The target is PtsN, the nitrogen-specific IIA component of the PTS system, from Halieaceae.

Target sequence: MSSKKRLFEEIAERIQHDYPEITARSTFNRLLAREKLGSTGLGQGIAIPHARLEGAPEIIGVFFTLSQGIEFDAPDDQNVDLVFALLVPENEEQEHLTTLATLAGLFQNPNFCRDIRAARTAEALLKALKTWEANT

Starting binder sequence: QDVNEFLEEVQERLNPRDARVRYDPETKEFIARYRVNGRWIEDRYRFESDDPLDLFIEGIRILFKALALIAASQ

Folding the sequences together gives this model.
């Protein structure tokens, strides 16, 4: 993974694999259009690329850790190595924002970020997230 | 639905003494106030989206930018 656009291609391909009716091209275009409004890099090596997707049947989350960080125009000028992509149905209301607010608070906790970076599988990541959610 | 309610939830969790961010929907600006080296700074960031998800993430990014600037000054 060597660039922001390459990352969006990878996200889009992974979504198409799990949801074949959602083409990788459509997902890529939506993520790129959102990023043109302003970077989705949050600092501390974290980015939350996001967009609304026509045809998405539910909220779709995709998590990546990157062995080599990429430039993302983050506010602290750090390269991004943790990516939480969030794709939502076009008609999704604001119910997911409460969960995102909790997560955003955790992004400022260096112990949380260390634990998430150590997760090498989706199973390990989910376990780490549940542990931190219970303690908040 | 007011993105400021969600931004306040994050700010309550972090309880930052030296930074606050809010969104003004009339001017379509985020207003960040933060203190660096004993002086309060106010920055305004125009962001034109009606999507609450876009607004929330941008507000969080601006808050984290302010926190990073404070940390860099110490």
């Amino acid at each position: 993974m060597s660039s922001k656009k390459r990352l969006f291609e990878e996200i889009a391909e992974r979504i198409q694999h799990d949801y074949p009716e959602i083409t990788a091209r459509s997902t890529f275009n939506r993520l790129l259009a959102r990023e043109k409004l302003g970077s989705t890099g949050l600092g501390q090596g974290i980015a939350i690329p996001h967009a609304r997707l026509e045809g998405a049947p539910e909220i779709i989350g995709v998590f990546f850790t990157l062995s080599q960080g990429i430039e993302f125009d983050a506010p602290d000028d750090q390269n991004v190595d943790l990516v939480f992509a969030l794709l939502v149905p076009e008609n999704e209301e604001q119910e997911h924002l409460t969960t995102l607010a909790t997560l955003a608070g955790l992004f400022q906790n260096p112990n949380f970020c260390r634990d998430i970076r150590a997760a090498r599988t989706a199973e390990a990541l989910l376990k780490a997230l549940k542990t931190w959610e219970a303690n908040t | 639905q007011d993105v400021n309610e969600f931004l306040e939830e994050v700010q309550e969790r972090l309880n930052p003494r030296d930074a606050r961010v809010r969104y003004d929907p009339e001017t379509k600006e985020f207003i960040a106030r933060y203190r660096v080296n004993g002086r309060w700074i106010e920055d305004r960031y125009r962001f034109e989206s009606d999507d609450p998800l876009d607004l929330f993430i941008e507000g969080i990014r601006i808050l984290f930018k302010a926190l990073a600037l404070i940390a860099a000054s110490q």

All structures and binding outcomes here are computer predictions, not measurements.

## Trial 1: Q1M+F64Y

Q1M+F64Y gives a predicted gain and becomes the parent sequence. In the binder's second helix, Tyr64 keeps phenylalanine's packing against the target's Leu42, Ala104, Phe107 and Gln108, and adds a hydrogen bond to the Ala104 backbone. At the binder's N-terminus, Gln1 rested on target Gln94; Met1 bonds to it through its backbone and packs against Leu97. Either mutation could contribute.

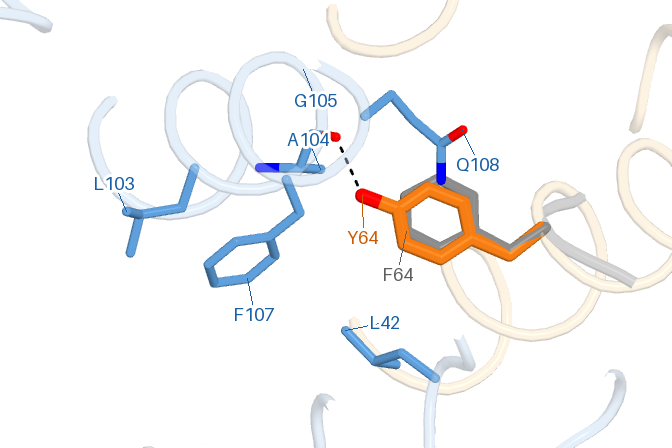
F64Y near target Leu42, Ala104, Phe107 and Gln108, with the old side chain gray, the new one orange and target residues blue. In every panel, a dashed line is a polar contact in that particular model; the discussion ignores those that don't recur across predictions.

## Trial 2: L53F+I57L

With L53F+I57L, predicted affinity is much lower. Both sit in the second helix. Phe53 still meets the target's His50 and Val88, but Leu57 trades target Ile48 for Leu100, and binder Asp54 loses its hydrogen bond to His50. Both remain hydrophobic, so shape may be the problem. The parent sequence stays.

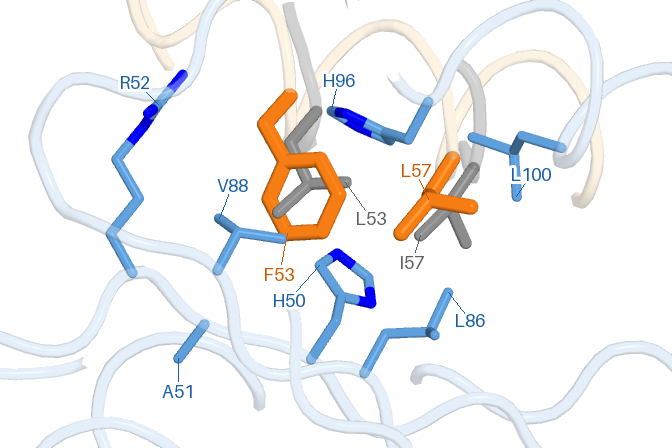
L53F+I57L near target His50, Val88 and Leu100.

## Trial 3: P52S+D54T

P52S+D54T brings a large predicted loss and is dropped. Early in the second helix, Asp54 formed a salt bridge with the target's Arg34 and a hydrogen bond with His50. Neutral Thr54 merely rests against Arg34, a plausible cause. Binder position 52 makes little contact either way, though losing proline could affect the helix's start.

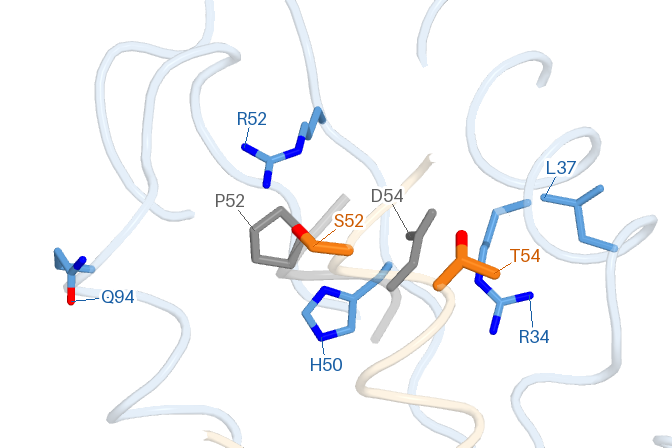
P52S+D54T near target Arg34, His50, Arg52 and Gln94.

## Trial 4: D54T+R61D

Predicted binding is sharply reduced by D54T+R61D, and the parent sequence stands. Besides Asp54, this removes the binder's Arg61, which reached from the second helix to pack on target Gly41 and Leu42 and bond to the Ser39 backbone. Aspartate is short and cannot donate that bond. No reliable complex is predicted, so the new contacts are unknown.

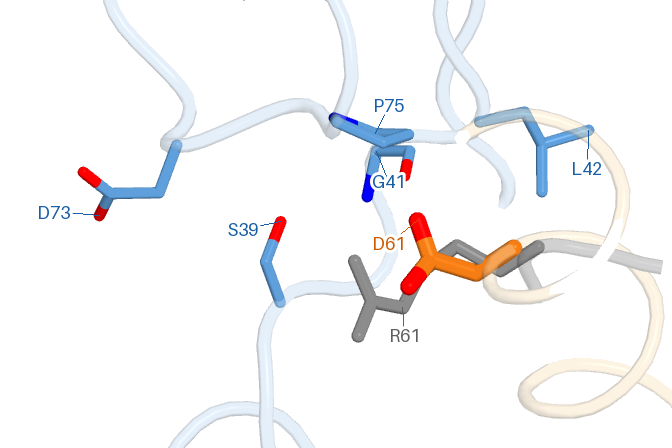
R61D, with the variant laid onto the parent's pose, near target Ser39, Gly41 and Leu42.

## Trial 5: F6Y+Y64F

F6Y+Y64F lowers predicted affinity and is not kept. In the binder's first helix, Phe6 lay on the target's Leu100 and Ala101; Tyr6 shifts to Gln94, Leu97 and Thr98, bonding to the Gln94 backbone. Phe64 loses the hydrogen bond to target Ala104 and the contact with Phe107. A hydroxyl may be worth more at position 64 than at 6.

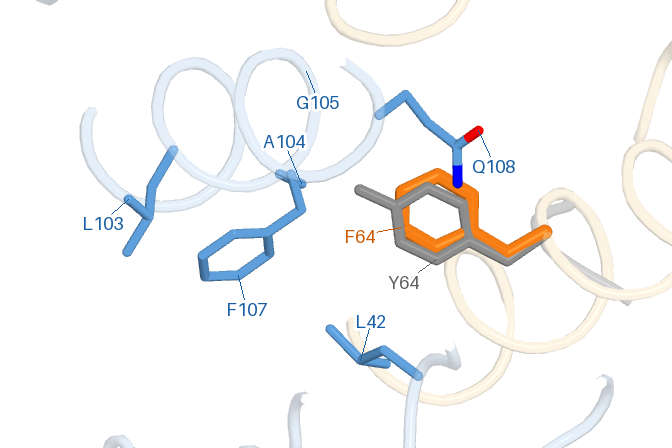
Y64F near target Leu42, Ala104, Phe107 and Gln108.

## Trial 6: I57H+R61Q

For I57H+R61Q, the predicted loss is large. His57 leaves the target's Ile48 and bonds to the Thr40 backbone, while Gln61 bonds to the backbones of target Ser39 and Gly41. These bonds apparently cannot make up for replacing a hydrophobic side chain and a long, charged one. The parent sequence is retained.

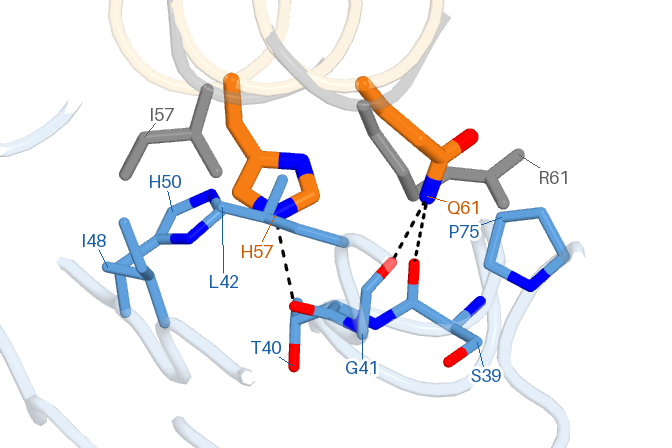
I57H+R61Q near target Ser39, Thr40, Gly41, Ile48 and His50.

## Trial 7: I57V+Y64E

I57V+Y64E reduces predicted binding and is set aside. The smaller Val57 keeps target His50 but loses Ile48. Glu64 bonds to target Gln108, but gives up the ring's packing on Leu42, Ala104 and Phe107 and approaches the negative Asp76. Lost packing and repulsion may both count.

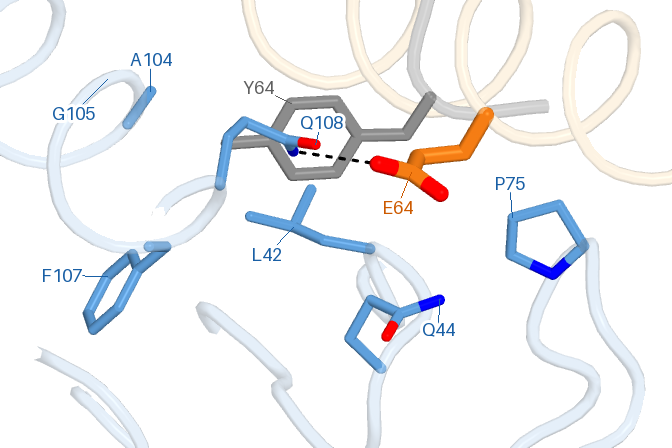
Y64E near target Leu42, Pro75, Ala104, Phe107 and Gln108.

## Trial 8: I57V+Y64F

Predicted affinity is lower with I57V+Y64F, leaving the parent sequence in place. Val57 touches target His50 and Leu100 but not Ile48. Phe64 preserves tyrosine's packing without its bond to target Ala104. That missing bond recalls trial 5, although neither trial changes position 64 alone.

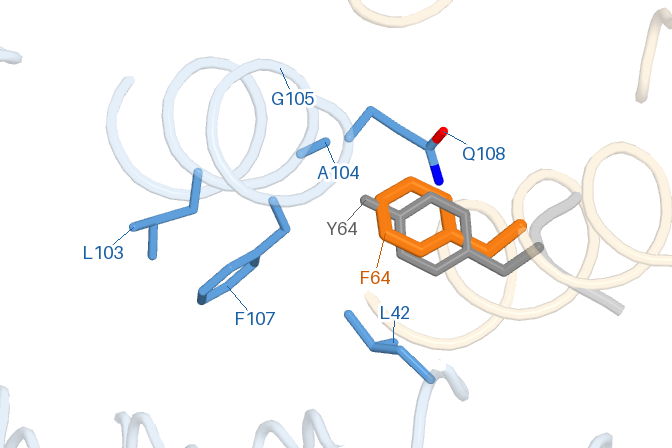
Y64F near target Leu42, Ala104, Phe107 and Gln108.

## Trial 9: P16G+R61L

P16G+R61L produces a predicted loss and is discarded. Binder position 16 lies in a loop and has no lasting target contact before or after. Leu61 packs on the target's Leu42 and Ile48 but cannot hydrogen-bond to Ser39's backbone, and binder Asp54 loses its bond to His50. Hydrophobic contact seems an incomplete substitute for arginine, though glycine could also loosen the binder.

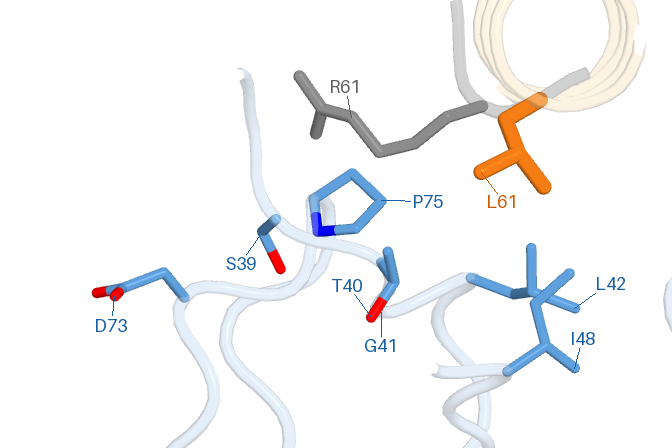
R61L near target Ser39, Gly41, Leu42 and Ile48.

## Trial 10: F47D+L53R

With F47D+L53R, predicted binding is greatly reduced, so the parent sequence stays. Phe47, in a binder loop, lay against the target's Arg34 and Leu37, and binder Leu53 against His50 and Val88. Putting charges at both hydrophobic contacts is a likely cause, but the variant's placement is too uncertain to show how.

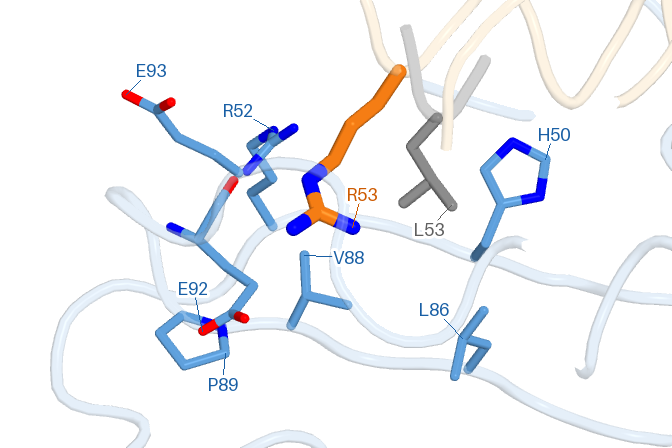
L53R, with the variant laid onto the parent's pose, near target His50, Arg52 and Val88.

## Trial 11: I57V+E58A

I57V+E58A improves predicted binding and becomes the parent sequence. Here Val57 keeps both of isoleucine's target partners, Ile48 and His50. Next door, Ala58 gives up glutamate's salt bridge to target Arg34, against which binder Asp54 now also packs. Binder Arg61 shifts to bond with the target's Ser39 side chain and Gly41 backbone.

The contacts do not clearly explain the gain. Valine is evidently tolerated alongside Ala58 and Tyr64, which hints that the losses in trials 7 and 8 owe something to replacing the tyrosine.

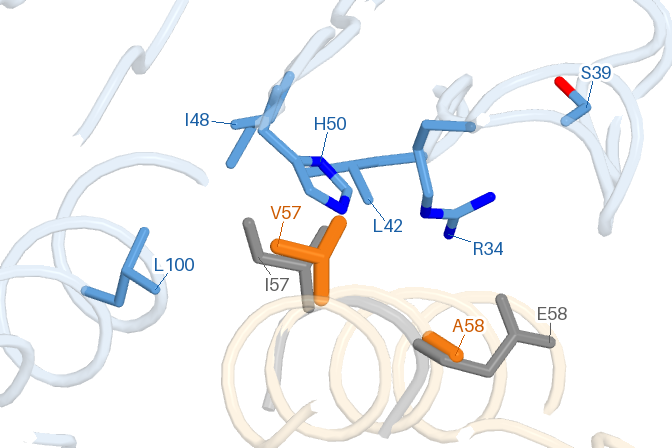
I57V+E58A near target Arg34, Ile48 and His50.

## Trial 12: M1L+K65R

M1L+K65R leads to lower predicted affinity and is not carried forward. Met1 packed on the target's Thr98, with backbone hydrogen bonds to Gln94 and Glu95; Leu1 makes no persistent contact. In the second helix, Arg65 meets target Pro75 just as lysine did, so the detached N-terminus is the likelier explanation.

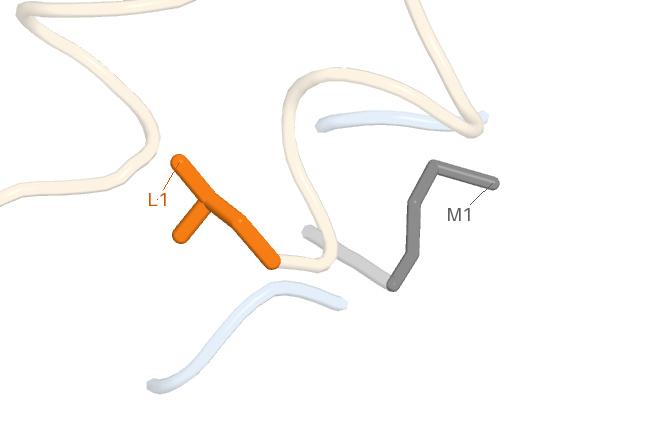
M1L, with the parent laid onto the new pose and no target residue close enough to draw.

## Trial 13: D2G+L14K

A large predicted loss follows D2G+L14K, and the parent sequence is kept. Binder position 2 only grazes target Gln94 with either residue. In the first helix, Leu14 covered the target's Gly105 and Gln108, whereas Lys14 keeps only Gln108. The flat surface at a glycine may favor a hydrophobic partner, though this small contact change hardly explains so large a loss.

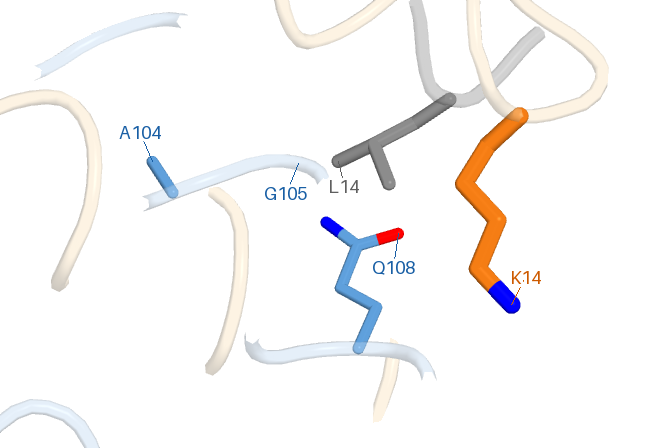
L14K near target Ala104, Gly105 and Gln108.

## Trial 14: F56W+V57S

F56W+V57S leaves predicted affinity much lower and is dropped. In the second helix, Phe56 spanned the target's Gln94, Leu97 and Leu100; the bulkier Trp56 retains only Leu97. Ser57 hydrogen-bonds to target Arg34 and His50 but abandons Ile48. As in trial 6, new polar bonds do not seem to repay lost packing.

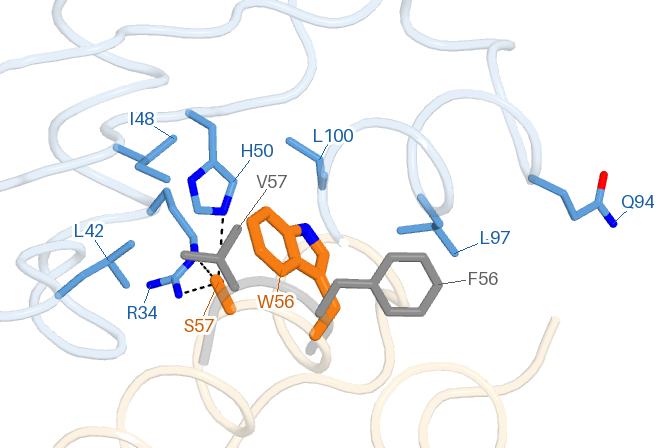
F56W+V57S near target Arg34, Ile48, His50, Leu97 and Leu100.

## Trial 15: R13S+L53R

Predicted binding falls steeply with R13S+L53R, and the parent sequence holds. From the first helix, Arg13 packed on the target's Ala101 and Thr102 and hydrogen-bonded to the latter; short Ser13 loses all of this. Arg53 bonds to the backbones of target Glu92 and Glu95, but leaves His50 and brings its positive charge near Arg52. Either mutation could be costly.

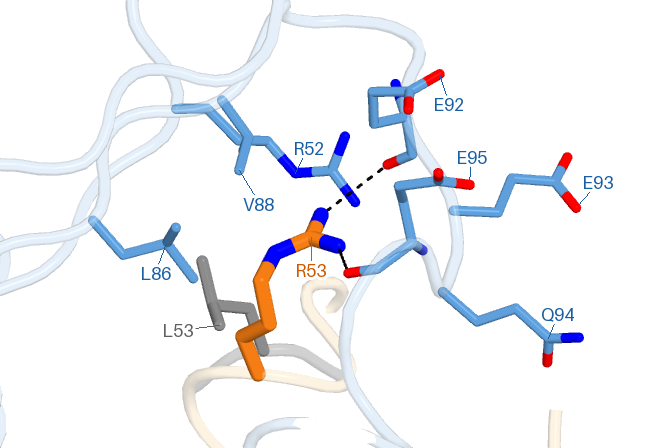
L53R near target Arg52, Val88, Glu92 and Glu95.

## Trial 16: P52K+D54H

P52K+D54H causes a large predicted loss and is discarded. It removes Pro52's contact with target Gln94 and Asp54's links to Arg34 and His50. Histidine, like threonine earlier, offers no negative charge for Arg34, and Lys52 adds positive charge near the target's arginines. These reasons are tentative, because no dependable binding arrangement emerges.

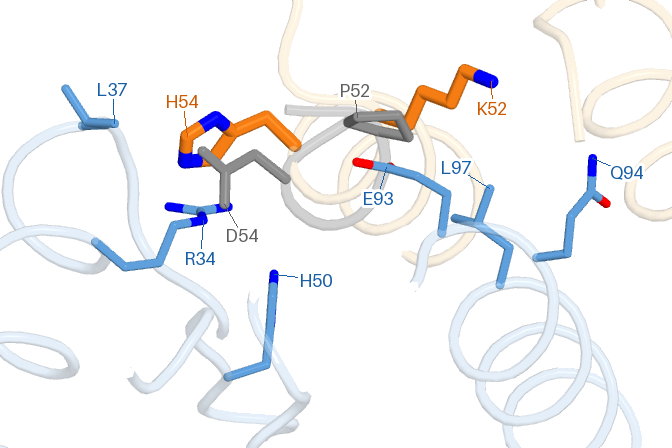
P52K+D54H near target Arg34, His50 and Gln94.

## Trial 17: D51E+R61M

Predicted affinity is far lower for D51E+R61M, which is not kept. In the loop before the second helix, Glu51 preserves aspartate's salt bridge to the target's Arg52. Met61 packs on target Thr40 and Leu42, but loses arginine's hydrogen bonds to Ser39 and the Gly41 and Asp73 backbones. That makes position 61 the stronger suspect.

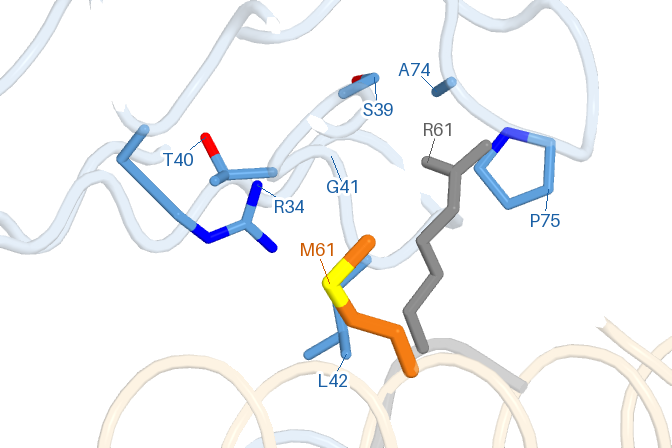
R61M near target Ser39, Thr40, Gly41, Leu42 and Pro75.

## What the target favors

The best design comes from trial 11 and carries Q1M+I57V+E58A+F64Y, a large predicted gain over the start.

Final binder sequence: MDVNEFLEEVQERLNPRDARVRYDPETKEFIARYRVNGRWIEDRYRFESDDPLDLFVAGIRILYKALALIAASQ

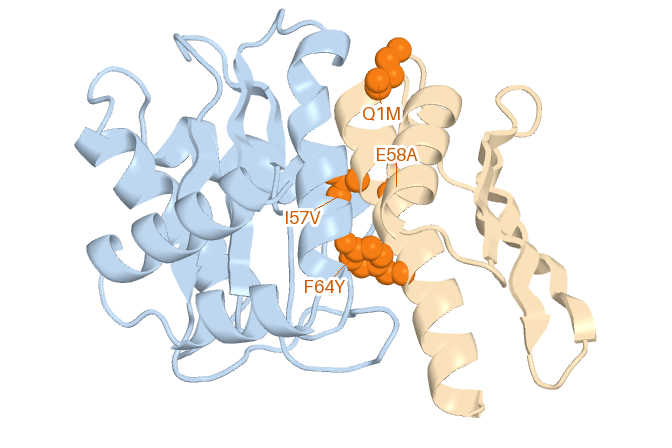
The final complex, with the target pale blue, the binder pale orange and side chains that differ from the start as orange spheres.

Mutations came in pairs, so preferences at single positions are inferences. The predictions favor a closely fitted hydrophobic face on the binder's second helix: Leu53 against target His50 and Val88, Phe56 against Leu97 and Leu100, and valine or isoleucine at 57 against Ile48. The unmutated Ile60 meets target Leu42 and Ala104, where Tyr64 supplies both a ring and a hydrogen bond. Binder Met1, Phe6, Arg13 and Leu14 extend the contact along the target helix from Gln94 to Gln108, and Phe47 covers target Leu37.

Among polar contacts, the predictions favor binder Asp54 facing target Arg34 and His50, and Arg61 donating hydrogen bonds to the target loops at Ser39, Gly41 and Asp73. Every variant replacing either has lower predicted affinity. Binder Asp51 pairs with target Arg52, while the salt bridge from position 58 appears dispensable.

The predictions disfavor bulkier rings at binder positions 53 and 56, polar side chains at 57, and charges at 14, 53 and 64. An added hydrogen bond does not appear to be worth losing well-fitted packing.